Q: The target is a Yae1 family protein from Enterobacteriaceae, with this sequence: VNAGDSPSPEFMRALAARLPQHEDKLMTIAERLEQKGREEGREEGRKEGLQEGRQEGRQEGAAEKAQAIARQLRNMGMTPEQIKQATGLSGAELKKVIH

The starting design is a 94-residue minibinder: SAVRAIRRLLGQADRWFPRTARRATRRFERFAARLESKPGGMSPADRREYRRNRREHREDLRELDELHAAVRRTLERLLAREEARRAATGGEDS

A model of the two together, with the target as the first chain:
Amino acid sequence: VNAGDSPSPEFMRALAARLPQHEDKLMTIAERLEQKGREEGREEGRKEGLQEGRQEGRQEGAAEKAQAIARQLRNMGMTPEQIKQATGLSGAELKKVIH
Amino acid sequence: SAVRAIRRLLGQADRWFPRTARRATRRFERFAARLESKPGGMSPADRREYRRNRREHREDLRELDELHAAVRRTLERLLAREEARRAATGGEDS
């Protein structure tokens, strides 16, 4: 009740009991609006997941570019620590690049 | 008491129906804003979806208003009858 706008079961039951000629409409409108709210929430979650996937792909591409740069810096004679500082790669990632 | 219970239910209805209508309206407005913000504007399919959604939203609001009025009418009649019964019995349990 205090966590949102959902009515208590007792409230809906008491209304339905006192308006028998409108009971079906009351229950149907409440269910229909709950369904529309659920559908909106699913749509927002789907959009958020798509945005997260795009961000993840951008980060993967950035990691590949950083590894390519690390290889170039190694070929120029930079130390592993200089390369780590310049590229932001972790030690594990750097080990894959400079053997 | 019966009077207090009926008054509580009436108050709950007077809060729930408008709040529910506002929530439905905000949901429709978010939907409409999403379609209106599309690059290149709404497609013919988007316009059909918009009109259907708008029609359903207006129907929902009208149904909520009609139900709210019916609920108020019924509960006010019951409240008046119970208040009259208590006055006739000398205020027992008032």

A: All structures and binding outcomes here are computed predictions, and none comes from an experiment.

Q: What is the verdict on mutating the binder's Leu67 to Gly?

A: Strongly detrimental to predicted binding. Leu67, on the binder's second helix, rests against the target's His22, Lys25 and Leu26. With glycine there, the binder cannot be placed on the target with confidence. Losing the side chain probably leaves a hole in the interface, and glycine may also loosen the helix. The starting design remains the incumbent.

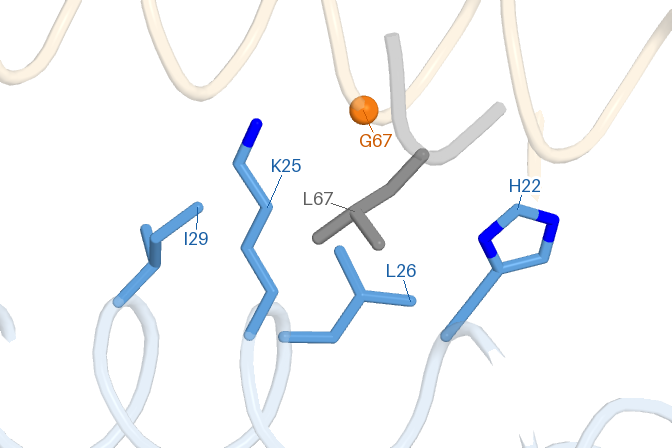
Binder Leu67 to Gly, with the old side chain gray, the new residue orange, and target His22, Lys25, Leu26 and Ile29 blue. Dashes in these pictures mark polar contacts in a single prediction; some don't hold up in repeat predictions, and the text doesn't count them.

Q: Val71 to Phe: good idea or bad idea for binding?

A: Bad idea; predicted binding drops sharply. Val71, a turn further along that helix, nestles against the target's Leu15 and Leu19, whereas the mutant has no reliable bound arrangement. Both side chains are hydrophobic, so the likely trouble is a rigid ring too big for the space. Valine stays.

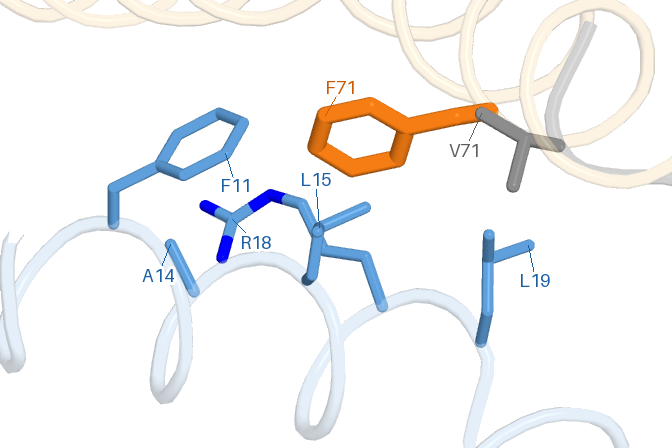
Binder Val71 to Phe, beside target Phe11, Ala14, Leu15, Arg18 and Leu19.

Q: Gain, loss or no change from Ala2 to Glu?

A: A predicted gain. Ala2, at the start of the first helix, has no lasting contact with the target, but glutamate reaches the target's Arg18 and forms a salt bridge. That pairing of opposite charges plausibly secures this end of the interface. Other contacts shift too: binder Trp16 trades target Phe11 for Leu26, and binder Val71 picks up target His22. This mutant becomes the incumbent.

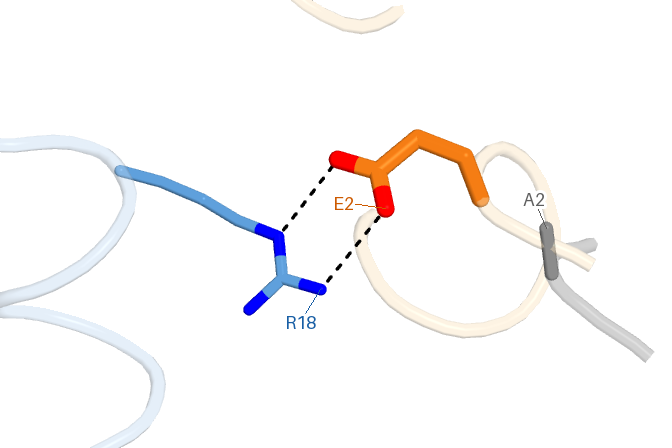
Binder Ala2 to Glu, with target Arg18.

Q: Is binding increased, decreased or unchanged by Asp60 to Trp?

A: Greatly decreased, in the prediction. Asp60, on the second helix, forms salt bridges with the target's Arg32 and Lys36 and touches its Leu33. Tryptophan lies against all of these and target Ile29 as well, but cannot pair with a charge. The added surface apparently fails to repay the lost bridges, and its bulk may disturb neighbours, since binder Trp16 and Phe17 both leave target Leu26. The incumbent keeps aspartate.

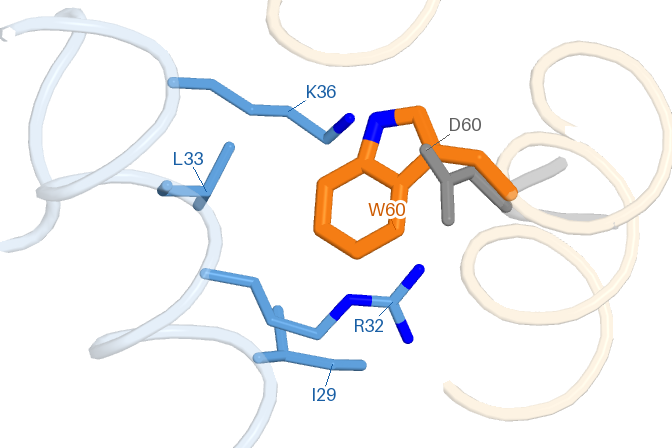
Binder Asp60 to Trp, among target Ile29, Arg32, Leu33 and Lys36.

Q: Does Val71 to Ile leave the target bound more firmly than the incumbent does?

A: Yes, more firmly, as modelled. In the incumbent, Val71 touches the target's His22. Isoleucine keeps that contact and adds target Leu19, while binder Leu9 moves from target Arg18 to Leu15. One extra carbon seems to fill space that could not take a phenylalanine ring. This mutant, carrying Glu2 and Ile71, is the new incumbent.

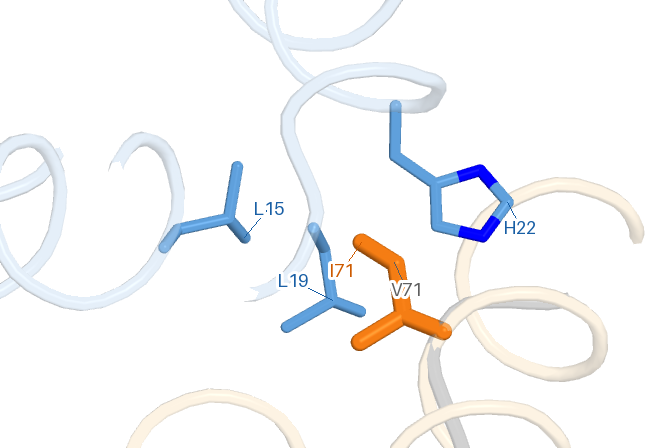
Binder Val71 to Ile, near target Leu15, Leu19 and His22.

Q: Summarise what Ala24 to Gly does to binding.

A: Predicted binding is essentially unaltered. This first-helix position makes no steady contact with the target as either alanine or glycine. Glycine generally favors a helix less, but any such cost does not show here. The incumbent stands.

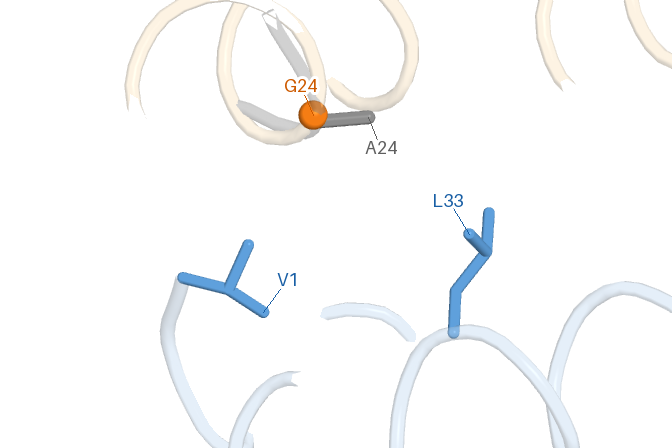
Binder Ala24 to Gly, with target Val1 and Leu33.

Q: And the verdict on Arg23 to Ala?

A: Neutral for predicted binding. Arg23, on the first helix, leans on Asp5 in a target loop and forms a salt bridge with it. Alanine loses both interactions. The bridge may be cheap to lose because binder Arg19 also pairs with that aspartate, or because a loop makes a mobile partner. The mutation is not carried forward.

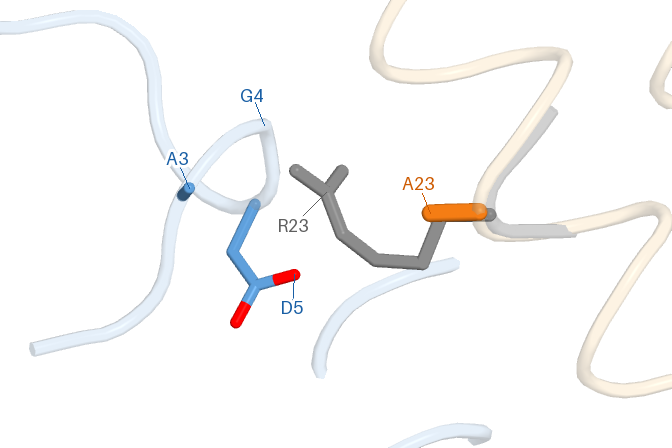
Binder Arg23 to Ala, beside target Ala3, Gly4 and Asp5.

Q: Is Trp16 to Asp a good idea or a bad one?

A: A bad one; computed binding falls steeply. Trp16, on the first helix, fits against the target's Pro7, Leu26 and Ala30 and hydrogen bonds to the backbone of its Asp5. Aspartate only grazes target Phe11, and the bridge from binder Arg23 to target Asp5 also disappears. The large ring probably ties the target's loop and helix to the binder, which a short, charged side chain cannot do on this nonpolar surface. Tryptophan stays.

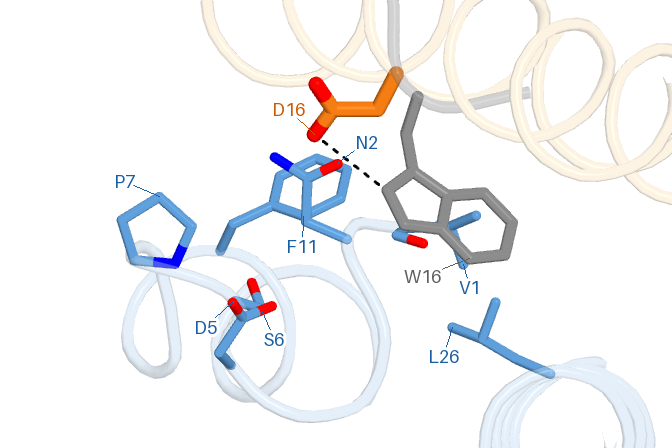
Binder Trp16 to Asp, with target residues including Asp5, Pro7, Phe11 and Leu26.

Q: Does Leu67 to Met bring a gain, a loss or no change?

A: A predicted loss. In the incumbent, Leu67 sits among the target's His22, Lys25, Leu26 and Ile29. Methionine keeps all but His22, which also loses its hydrogen bond with binder Thr74, although binder Ile71 gains target Leu15. Taken with the glycine mutant, this suggests the site needs hydrophobic bulk and prefers leucine's branched shape to a flexible chain. The incumbent holds.

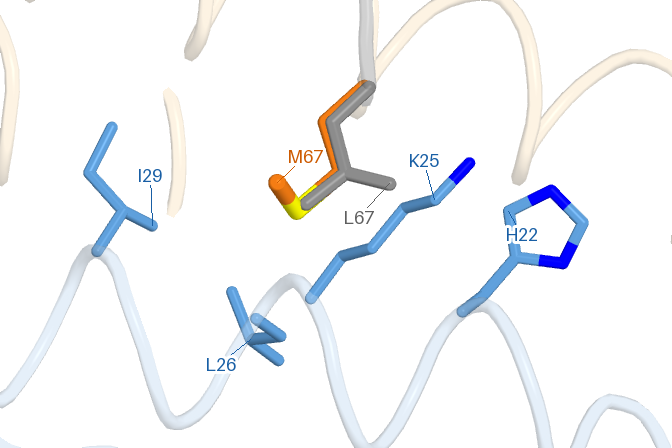
Binder Leu67 to Met, among target His22, Lys25, Leu26 and Ile29.

Q: How would you classify binding after Arg19 to Glu?

A: About unchanged, by prediction. Reversing this first-helix charge removes a salt bridge to the target's Asp5, and glutamate finds no steady partner. Binder Arg27 takes up a bridge to the same aspartate, which may compensate. The incumbent keeps Arg19.

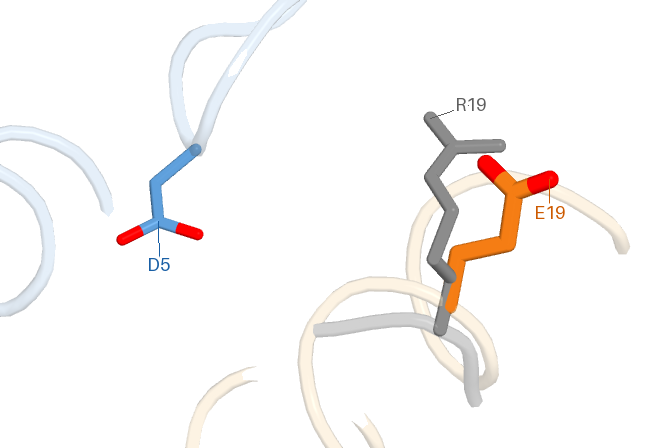
Binder Arg19 to Glu, with target Asp5.

Q: Is the target held more firmly with Arg27 to Tyr?

A: No, it is predicted to be held less firmly. Arg27, on the first helix, lies along the target's Lys36, Gly37 and Glu40, and tyrosine covers the same residues. Nearby, binder Arg30 loses its salt bridge to target Glu40, while binder Arg34 comes to touch target Glu43. A positive side chain may suit this acidic stretch better, though the direct contacts do not explain the drop. Arginine remains.

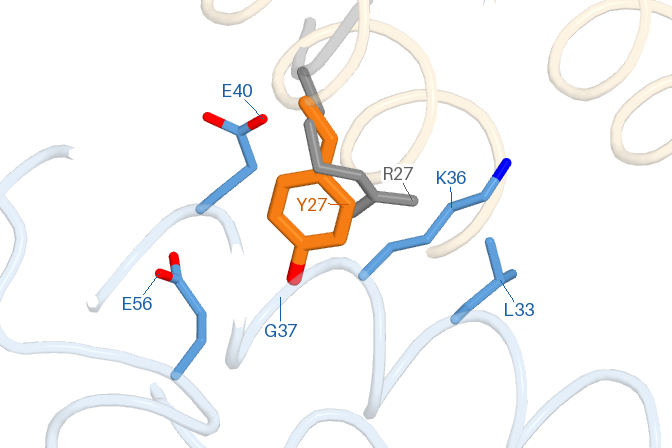
Binder Arg27 to Tyr, with target residues including Lys36, Gly37 and Glu40.

Q: In short, what follows from Ala70 to Gly?

A: Much the same predicted binding. Either residue at this second-helix position only brushes the target's His22. Binder Ile71 gains target Leu15, and binder Thr74 loses its hydrogen bond to target His22. The same shifts accompany Leu67 to Met, so they are unlikely to explain that mutant's loss by themselves. The incumbent is unchanged.

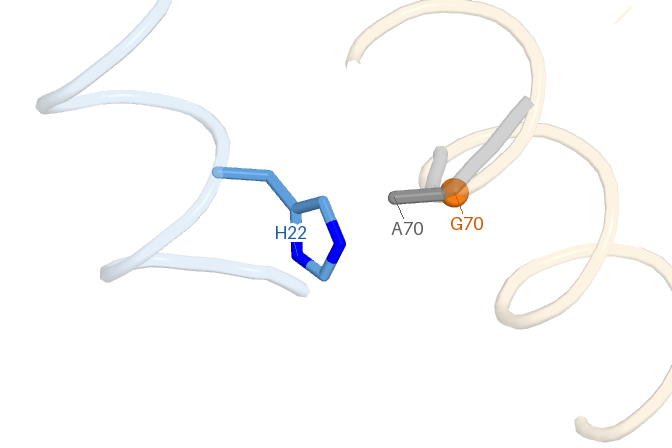
Binder Ala70 to Gly, next to target His22.

Q: What verdict does Arg4 to Glu get?

A: Neutral, as computed. Neither side chain, early in the first helix, keeps any contact with the target, which probably explains why the charge can be reversed. A bridge appears between binder Arg27 and target Asp5 without evident benefit. The mutation is left behind.

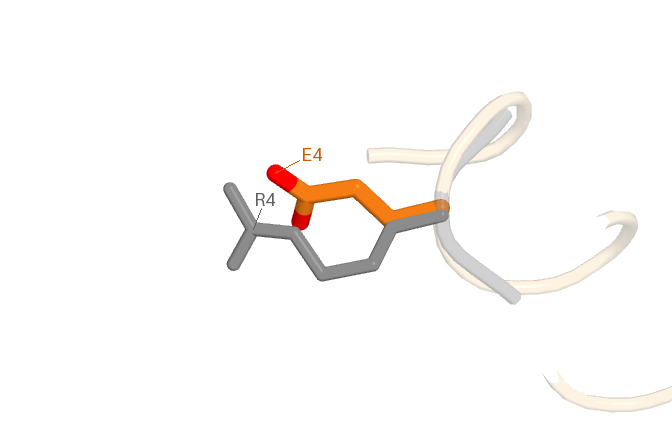
Binder Arg4 to Glu, with no target residue close enough to draw.

Q: Good idea or bad idea to change Leu9 to Val?

A: Neither, really; predicted binding holds steady. Leu9, on the first helix, meets the target's Phe11, Ala14 and Leu15. The shorter valine gives up Leu15, and binder Thr74 again loses its hydrogen bond. A smaller hydrophobic side chain seems sufficient here, but it offers no advantage, so leucine stays.

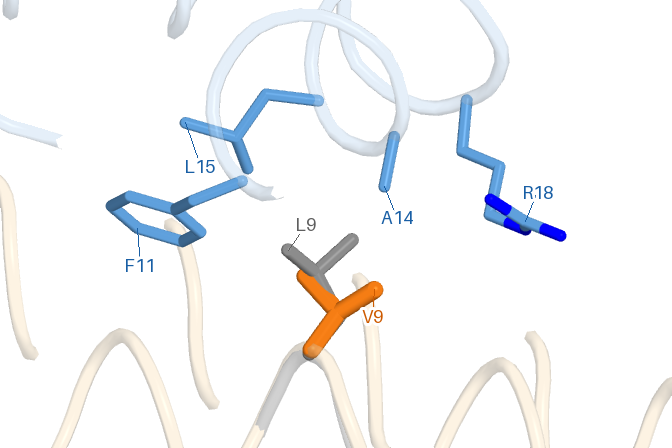
Binder Leu9 to Val, the old binder overlaid on the new pose, with target Phe11, Ala14, Leu15 and Arg18.

Q: Leu64 to Trp: gain, loss or no change?

A: A large predicted loss. Leu64, on the second helix, presses against the target's Ile29 and Leu33. Tryptophan adds target Leu26 and Ala30, which binder Trp16 occupies in the incumbent. Trp16 in turn picks up target Phe11 and Met12 and loses its hydrogen bond to the target's backbone, while binder Ala13 and Leu9 lose contacts with target Phe11 and Leu15, respectively. The new ring probably crowds the first helix out of position. The incumbent keeps leucine.

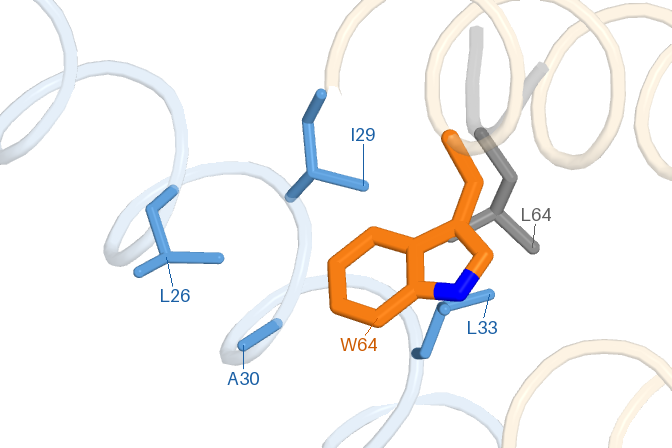
Binder Leu64 to Trp, the old binder overlaid on the new pose, with target Leu26, Ile29, Ala30 and Leu33.

Q: Does Glu92 to Pro leave binding increased, decreased or unchanged?

A: Effectively unchanged, as modelled. The position lies in a loop near the binder's C-terminus, where neither residue engages the target. Proline is presumably tolerated because there is no helix here for it to break. The incumbent stays.

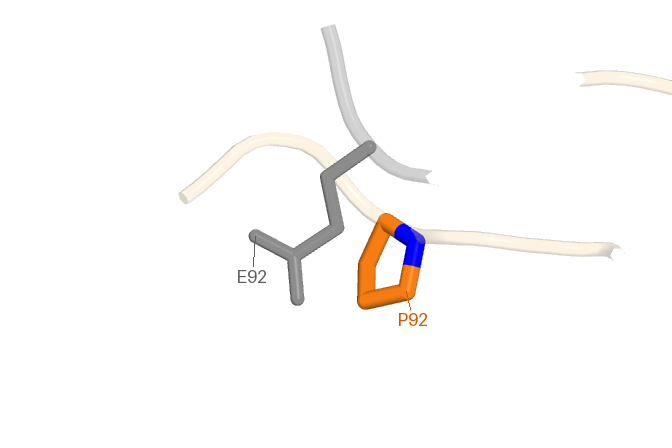
Binder Glu92 to Pro, with no target residue near enough to show.

Q: Which design comes out best overall?

A: The one carrying Ala2 to Glu and Val71 to Ile. It is predicted to bind far better than the starting design, and its interface is modelled with confidence. Its sequence is: SEVRAIRRLLGQADRWFPRTARRATRRFERFAARLESKPGGMSPADRREYRRNRREHREDLRELDELHAAIRRTLERLLAREEARRAATGGEDS

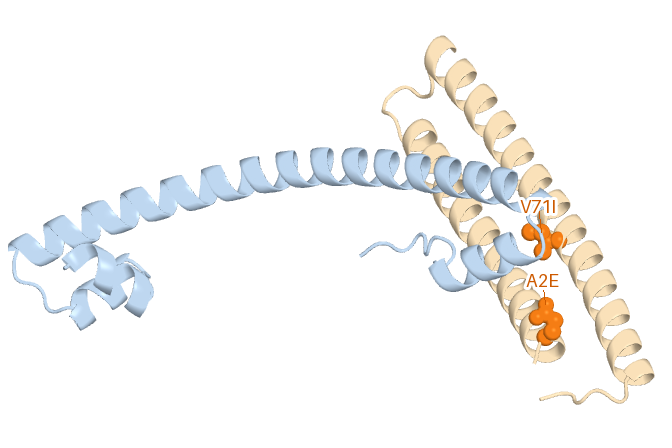
The final complex, with the target pale blue, the binder pale orange, and binder Glu2 and Ile71 as orange spheres.

Q: What does this target want from a binder?

A: The predictions favor a closely fitted hydrophobic core. That means a large aromatic at binder position 16 against target Pro7, Leu26 and Ala30, and leucines at binder positions 64 and 67 along the target helix from His22 to Leu33. At binder position 71, facing target Leu19 and His22, isoleucine does best of the residues tried.

Around that core, they favor complementary charges: binder Asp60 facing target Arg32 and Lys36, binder Glu2 facing target Arg18, and arginine over tyrosine at binder position 27, near target Glu40. Either bridge from binder Arg19 or Arg23 to target Asp5 appears dispensable on its own, and binder positions 4, 9, 24, 70 and 92 tolerate the mutations tried.

They disfavor stripping the large side chains from binder positions 16 and 67, swapping Leu67 for methionine, and putting bulky rings at 60, 64 or 71. A side chain that touches more of the target can still lower predicted binding when salt bridges or neighbouring contacts are lost along the way.